Shaping a nanobody against a BrnT family toxin

How does a binder grip a surface that is both greasy and charged? This site on a BrnT family toxin from Actinomycetes offers strands bearing hydrophobic side chains, bordered by arginine-rich loops and a helix carrying a histidine. A partner must cover the nonpolar parts while compensating any polar group it takes away from water. All structures and binding effects here are model predictions, and experiments might show something different.

The target sequence is: MGSPADAEFLEIDERNELHITKHGITAAELEQVFENYPVWAPNRRGRTATYLMVGRTFGGRPVIAAVFYDEMRRVVRPISVRECTQAEINKWL

The starting nanobody sequence is: QVQLQESGGGLVQAGGSLRLSCKASGILVRSYIMTWYRQAPGKERELVALIYTGGSTFTVDSVKGRFTISRDNVQNTVYLEMNNLKPEDTAVYYCNAMSSSTFEAYWGQGTQVTVSS

Folding the sequences together gives this model.
Amino acid sequence: MGSPADAEFLEIDERNELHITKHGITAAELEQVFENYPVWAPNRRGRTATYLMVGRTFGGRPVIAAVFYDEMRRVVRPISVRECTQAEINKWL
Amino acid sequence: QVQLQESGGGLVQAGGSLRLSCKASGILVRSYIMTWYRQAPGKERELVALIYTGGSTFTVDSVKGRFTISRDNVQNTVYLEMNNLKPEDTAVYYCNAMSSSTFEAYWGQGTQVTVSS
């Protein structure tokens, strides 16, 4: 029942890195978002199985990610990542 | 209207095999991130395996080497091949489709897998 805000680790490896970087957000940028106090919300359309991580890189770039949270390992695994739309910036940031 | 229909669950002895199917309508499975989740009684729903739109796959360590996700774009169906089943694999298995652009997701109703010892 833990929250992804309690996660210790963002899991990026060769199995997800190519997919998550194909929209122009690098693994390093996503690590910055994870460390930069992002907003966490349940992905209501995905029910409780995934969460949204919404935040900015240290350079200010607005990013939204759908992530899986492994509570036992306290690990967040990104599934899909992109820049925020303007509506998402207004809503979350 | 998007529908995902799981089938192939059942009762099987430990060491046995099952193949789950997730037939989709209203979407093309090749255009979504397709995922199998499972939920054991009293536990949270957990990720088992996924297949990206480009075809690459991920499987969690607890089932790696035993479970394989695959996709048939012509039949518009996703599969979970489960081998060397163990009692701890007992759960309801759910198919999920998620858009990488909107993060909108759809769920099936689930199919029960029961592995007897």
């Amino acid at each position: 029942m833990g929250s992804p805000a309690d996660a210790e680790f963002l899991e990026i490896d060769e199995r997800n890195e190519l997919h998550i970087t194909k929209h122009g957000i690098t693994a390093a940028e996503l690590e910055q978002v994870f460390e930069n106090y992002p907003v966490w919300a349940p992905n209501r359309r995905g029910r409780t199985a995934t969460y949204l991580m919404v935040g900015r890189t240290f350079g200010g770039r607005p990013v939204i990610a759908a992530v899986f949270y492994d509570e036992m390992r306290r690990v967040v695994r990104p599934i899909s990542v992109r820049e925020c739309t303007q509506a998402e910036i207004n809503k979350w940031l | 209207q998007v529908q995902l229909q799981e089938s192939g669950g059942g009762l099987v002895q430990a060491g046995g095999s099952l193949r789950l199917s997730c037939k989709a309508s209203g979407i093309l499975v090749r255009s979504y991130i397709m995922t199998w989740y499972r939920q054991a009684p009293g536990k949270e729903r957990e990720l088992v395996a996924l297949i990206y739109t480009g075809g690459s796959t991920f499987t969690v360590d607890s089932v790696k080497g035993r479970f394989t996700i695959s996709r048939d774009n012509v039949q518009n169906t996703v599969y979970l091949e489960m081998n060397n089943l163990k009692p701890e694999d007992t759960a309801v298995y759910y198919c999920n489709a998620m858009s990488s652009s909107t993060f909108e997701a759809y769920w099936g109703q689930g199919t029960q897998v029961t592995v007897s010892s």

Residues are numbered sequentially along each chain, without an antibody numbering scheme. Each candidate is made from, and compared with, the best design so far.

What happens with S99P and A105S in the binder's CDR3 loop? Predicted binding is weaker. Originally, Ser99 has no lasting contact and Ala105 only grazes the target's Arg45. The candidate cannot be placed reliably, so contacts offer no explanation, though proline may restrict the loop's shape.

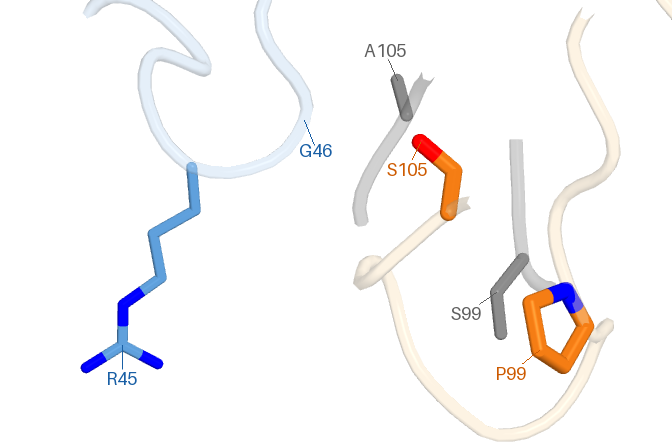
The binder's A105S and S99P near target Arg45 and Gly46, with old side chains in gray, new ones in orange and target residues in blue. Each close-up shows one of several predicted models, with close polar atoms joined by dashes; the text follows the consensus of the predictions, so the two can differ.

What about T53K in CDR2? Predicted affinity is essentially unchanged. The binder's Thr53 brushes the target's Lys22, whereas the new lysine finds no steady partner. Framework Glu44 gains a contact with target Met1, but the starting design stays.

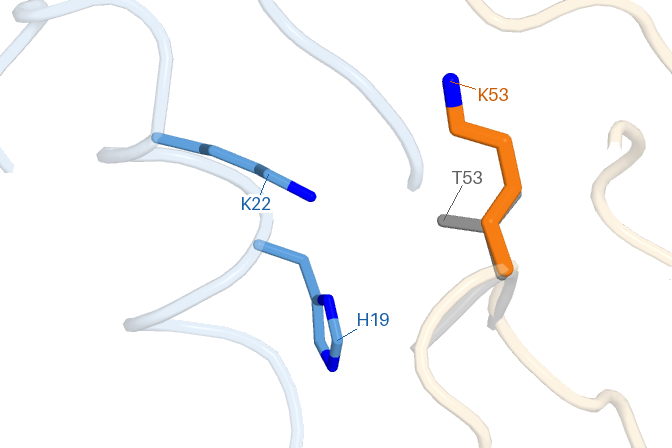
The binder's T53K beside target His19 and Lys22.

How does the binder respond to I33V in CDR1 with M98L, E104D and A105D in CDR3? This candidate ranks about the same and is set aside. Val33 keeps the contact with target Ile79 and adds His19, while Leu98 keeps Ile79 but loses Ala66. Asp104 preserves the salt bridge to target Arg45, and Asp105 only skims that loop. The binder's Thr53 also gains a hydrogen bond to target Lys22, so small gains and losses may cancel.

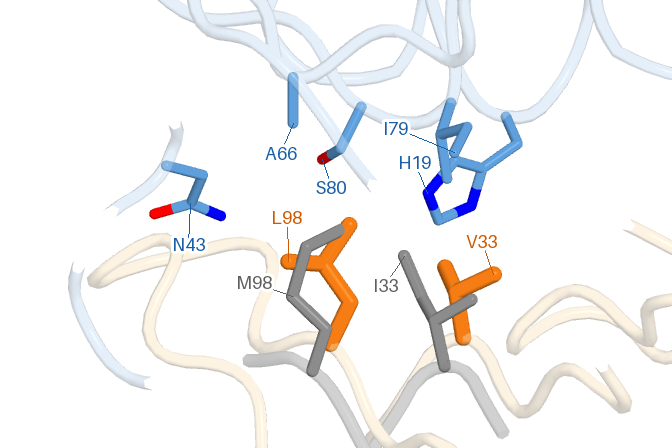
The binder's M98L and I33V among target His19, Ala66 and Ile79.

Next, what do L50S in CDR2 and F103D in CDR3 do? They are predicted to destabilize the complex greatly, and no dependable pose emerges. The binder's Leu50 hardly reaches target Ile79, but Phe103 nestles against target Leu52, Ile64, Ala65, Ala66 and Ser80. Burying a carboxylate in this largely nonpolar pocket is the likelier problem, although the mutations are not separated.

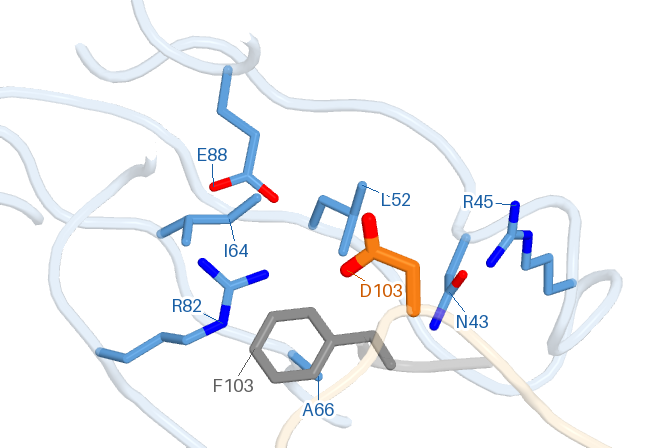
The binder's F103D, overlaid on the earlier pose, near target Leu52, Ile64 and Ala66.

What does E104D do alone? Predicted binding hardly moves, and the mutation is not kept. The binder's shorter acid still forms the salt bridge with target Arg45 but no longer lies against it, suggesting that the extra packing matters little.

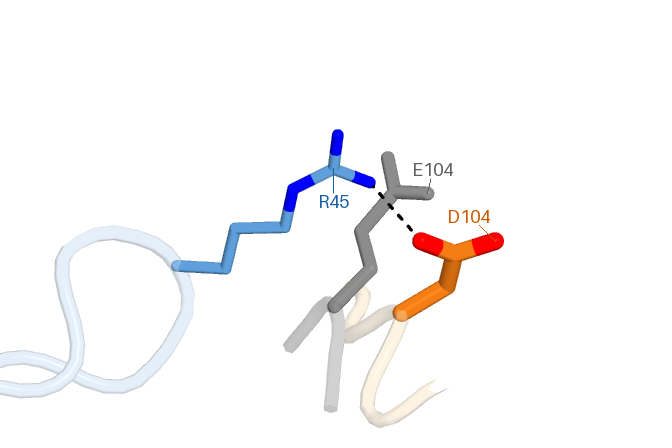
The binder's E104D beside target Arg45.

Suppose I33L is combined with Y52D, S56N and F58M in CDR2? Predicted affinity decreases sharply. Beforehand, the binder's Ile33, Tyr52 and Phe58 rest on target Ile79, His19 and Arg77 respectively, with Ser56 just reaching Arg15. The new pose is uncertain, but losing both aromatic rings plausibly removes broad packing surfaces.

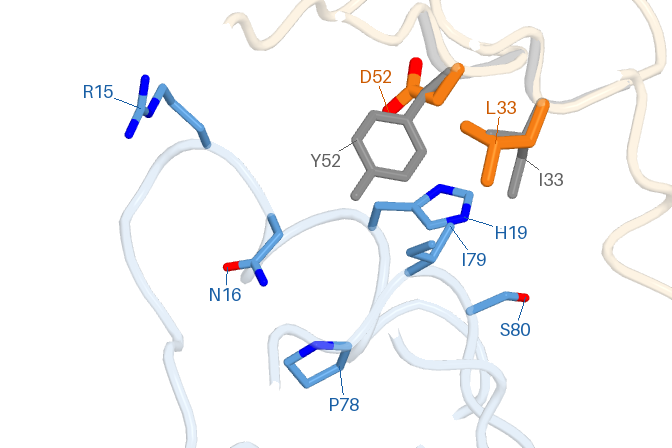
The binder's Y52D and I33L, overlaid on the earlier pose, near target His19 and Ile79.

And S56I by itself? Predicted binding is stronger, making this the best design so far. Where serine only skirted target Arg15, isoleucine packs against target Leu18, and the binder's Ile33 now also reaches His19. Covering more nonpolar surface probably helps.

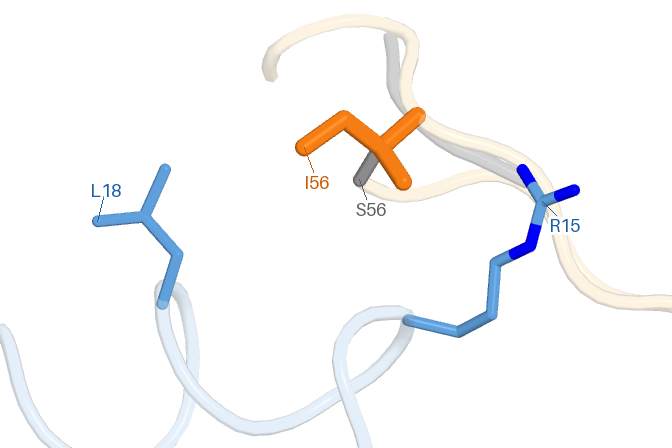
The binder's S56I near target Arg15 and Leu18.

What follows from I56D together with F103L? The candidate ranks worse. The binder's Asp56 trades target Leu18 for packing and a hydrogen bond with His19, which Ile33 no longer touches. Leu103 stays in the pocket but loses target Ser80 and the backbone hydrogen bond to Asn43. Here the new bond apparently does not cover the losses.

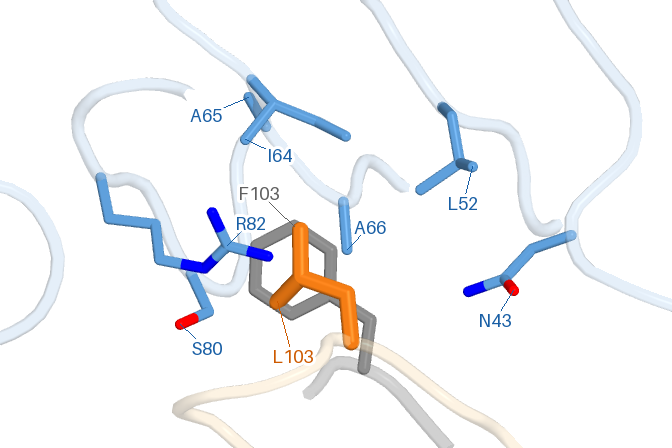
The binder's F103L among target Asn43, Leu52, Ile64 and Ser80.

How does F103L fare with Ile56 left in place? It is predicted to weaken binding. Leucine keeps target Ile64, Ala65 and Ala66 but gives up Leu52, Ser80 and the bond to Asn43, while the binder's Phe58 loses target Arg15. In this setting, the smaller side chain seems to fill the pocket less well.

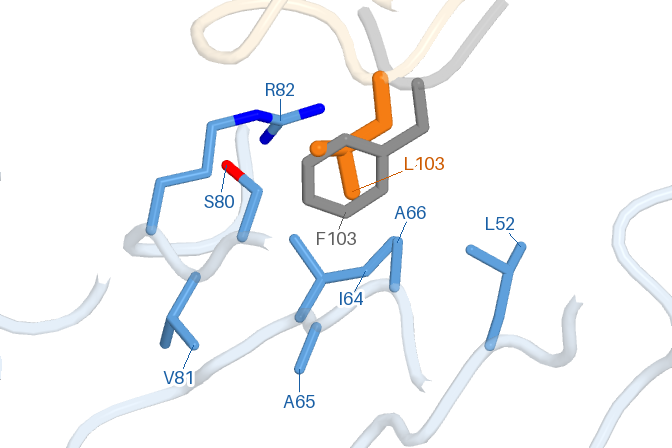
The binder's F103L near target Leu52, Ile64, Ala66 and Ser80.

What comes of I33A, Y52G, I56L and F58R? Predicted binding is far weaker, with no trustworthy placement. Alanine and glycine strip away side chains that covered target Asn16, His19 and Ile79, and leucine reshapes the contact with Leu18. Arginine replaces a ring lying against target Arg15 and Arg77, so repulsion may compound the lost packing.

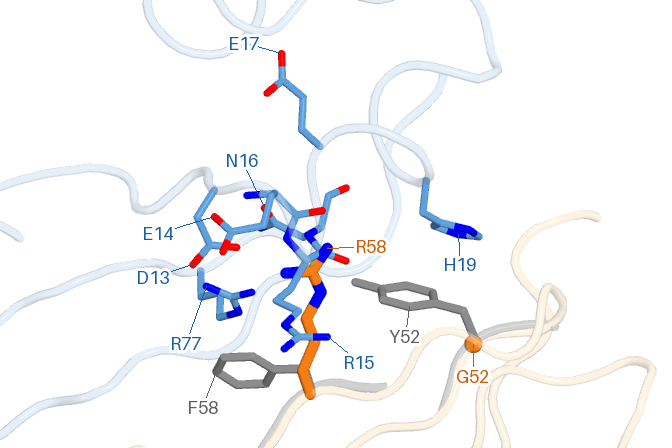
The binder's F58R and Y52G, overlaid on the earlier pose, near target Arg15, His19 and Arg77.

What if I33L and F58L accompany T102I and A105D in CDR3? The set is predicted to destabilize the complex severely. The binder's Thr102 and Ala105 made only glancing contacts, with target Arg82 and Arg45, whereas Ile33 and Phe58 were well seated. Those two seem likelier culprits, but without a reliable pose this is a guess.

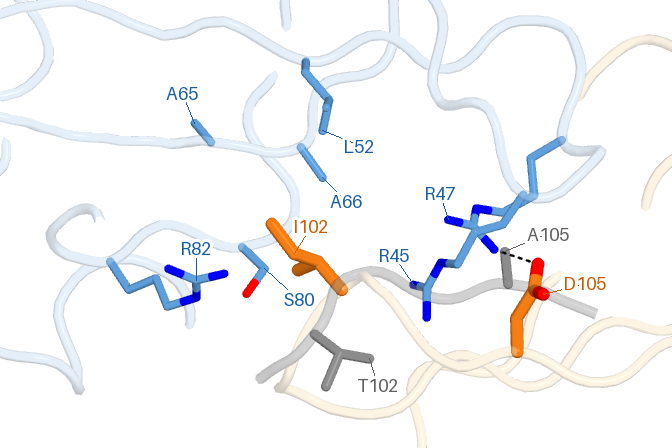
The binder's T102I and A105D near target Arg45 and Arg82.

Where do Y32E in CDR1, G54D in CDR2, E104L and A105D lead? Predicted affinity increases, and all four carry forward. The binder's residue 32 has no steady contact before or after, and Asp54 only grazes target Leu18 and His19. Leu104 abandons the salt bridge to target Arg45, but Asp105 gains a salt bridge and a backbone hydrogen bond with target Arg44. The relocated acid may suit this basic loop, though no single mutation can be credited.

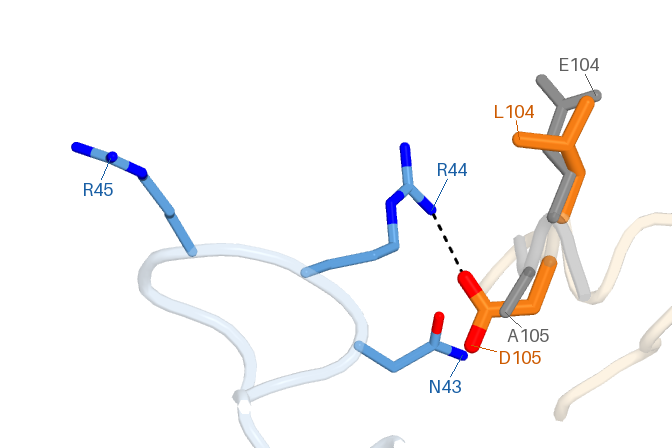
The binder's A105D and E104L beside target Asn43, Arg44 and Arg45.

How do Y52K, I56H, F58N and F103P play out? This candidate ranks far worse and has no clear docking position. In the best design so far, Tyr52 touches target His19 and hydrogen-bonds to the backbone of Ile79, Ile56 now leans on Arg15, Phe58 covers Arg15 and Arg77, and Phe103 fills the pocket. Replacing them all probably undermines both CDR2 and CDR3.

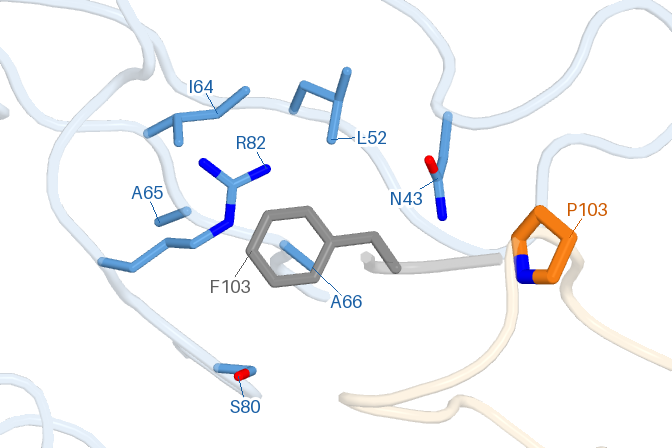
The binder's F103P, overlaid on the earlier pose, near target Leu52, Ile64 and Ala66.

What is the effect of S100G and D105P in CDR3? Predicted affinity decreases. Gly100 retains serine's backbone hydrogen bond to target Ser80. Pro105, with neither a charge nor a backbone NH, merely rests against target Arg44, and the binder's Trp107 loses target Ala49. The missing polar links to Arg44 are the more likely cause.

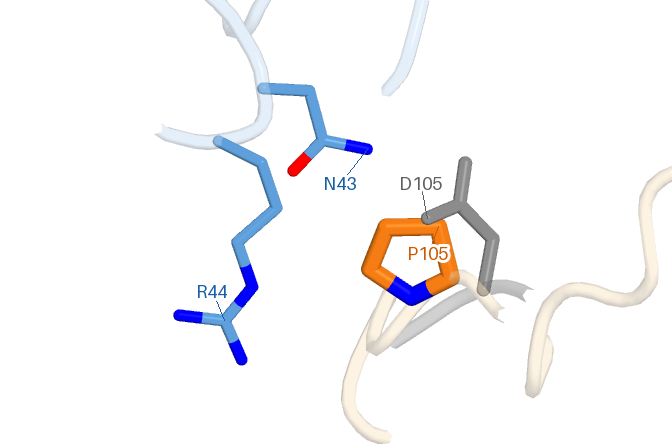
The binder's D105P beside target Asn43 and Arg44.

What does F103L do in the current background? Again, predicted binding is weaker. Leucine now keeps the bond to target Asn43 and most of the pocket contacts, but it falls short of target Leu52, consistent with a looser fit.

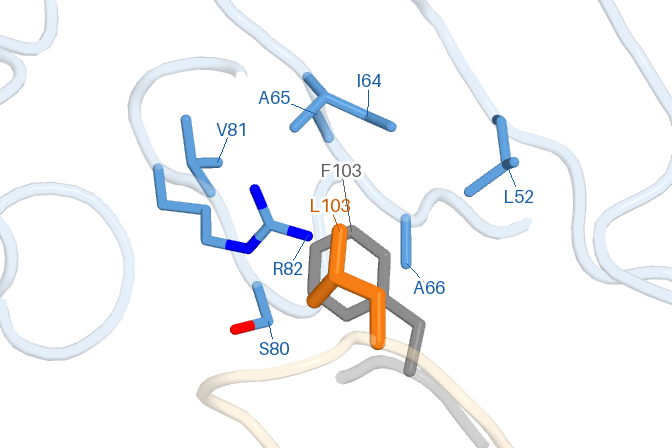
The binder's F103L near target Leu52, Ile64 and Ala65.

What about I33F, Y52V, S100Y and F103D? They are predicted to weaken binding greatly, leaving the pose unresolved. Bulky rings replace the binder's Ile33 and Ser100, next to target Ile79 and Ser80, while the ring against His19 disappears and a charge replaces the pocket's phenylalanine. Crowding, lost packing and charge burial could all contribute.

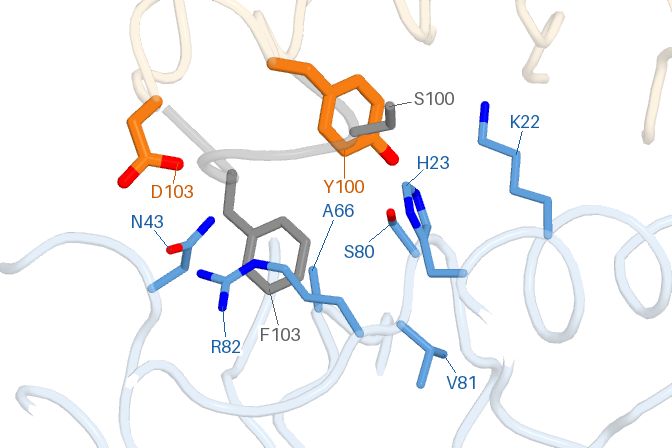
The binder's F103D and S100Y, overlaid on the earlier pose, near target Ala66, Ser80 and Arg82.

How do I33M, Y52T, S100Y and S101E compare? Predicted affinity decreases steeply, again without a dependable pose. The binder's Ser100 and Ser101 made backbone hydrogen bonds to target Ser80 and Arg82, which larger side chains might disturb. Altered packing on target Ile79 and the loss of the binder's Tyr52 are equally plausible causes.

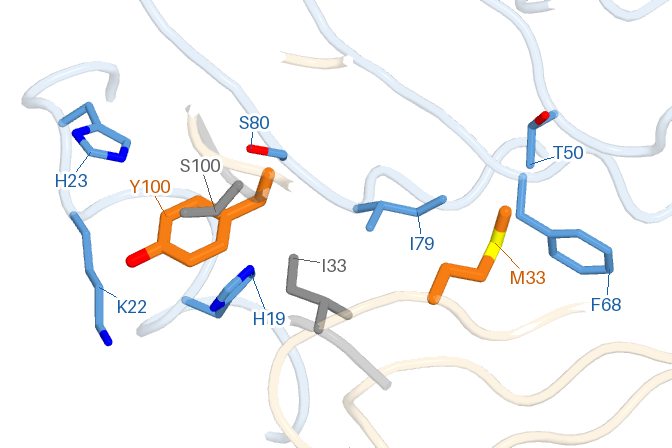
The binder's S100Y and I33M near target His19, Ile79 and Ser80.

What happens when I56D and F103L are paired in this background? Predicted binding is far stronger, and both are kept. The binder's Asp56 leaves target Arg15 to pack and hydrogen-bond with His19, and Thr59 gains a backbone hydrogen bond to Arg15. Leu103 holds target Asn43, Ile64, Ala65 and Ser80, but not Leu52 or Ala66. Elsewhere, the binder loses the hydrogen bonds from Tyr52 and Ser100 and the Asp105 salt bridge, and its Glu44 approaches the like-charged target Glu71.

Since F103L alone ranks worse, Asp56 makes the difference, at least alongside Leu103. Yet this same pair ranked worse before Y32E, G54D, E104L and A105D arrived. The benefit depends on context, and the contacts do not fully explain its size.

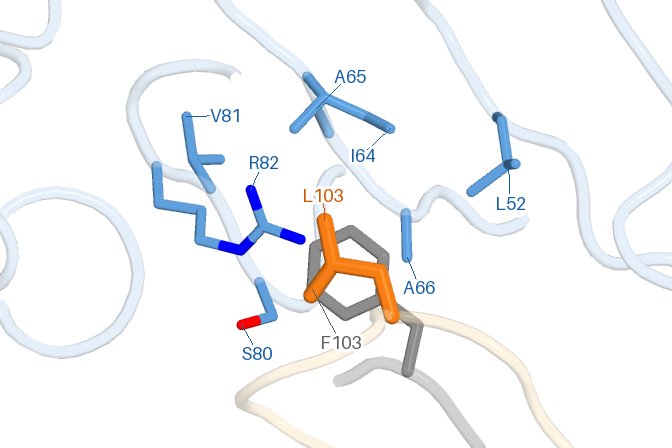
The binder's F103L among target Ile64, Ala65 and Ser80.

This candidate is the overall best. It carries Y32E, G54D, S56D, F103L, E104L and A105D, has a confidently modelled interface, and ranks far better than the start.

Its sequence is: QVQLQESGGGLVQAGGSLRLSCKASGILVRSEIMTWYRQAPGKERELVALIYTDGDTFTVDSVKGRFTISRDNVQNTVYLEMNNLKPEDTAVYYCNAMSSSTLLDYWGQGTQVTVSS

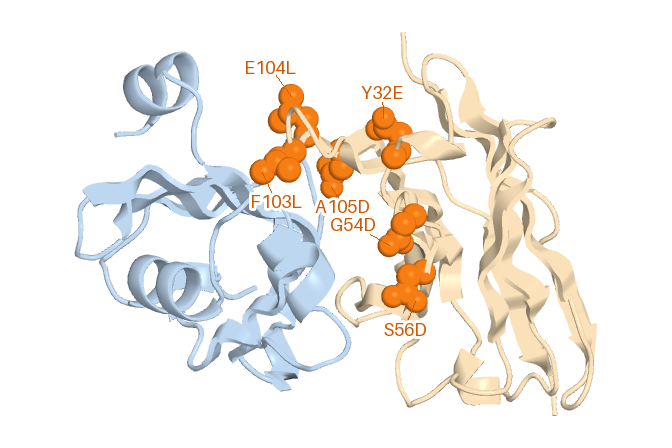
The final complex, with the target in pale blue, the binder in pale orange and side chains that differ from the start as orange spheres.

So what does this target want? The predictions favor a hydrophobic residue at binder position 103 against target Ile64 and Ala65: phenylalanine in most settings, leucine with Asp56 in the final one. They favor nonpolar residues at binder positions 33 and 98 over target Ile79, and the binder's Tyr52 and Phe58 against target His19 and the arginines 15 and 77. Every candidate replacing either ring ranks far worse, though always with other mutations present.

Around this core, the favored design uses Asp56 to hydrogen-bond with target His19, Asp105 to engage target Asn43, Arg44 and Thr50, and the backbone of Ser101 to hold target Arg82. The acid at binder position 104 appears dispensable once Asp105 is present. On evidence from combined mutations, the predictions disfavor a charge at binder position 103, tyrosine at 100, and proline at 99, 103 or 105.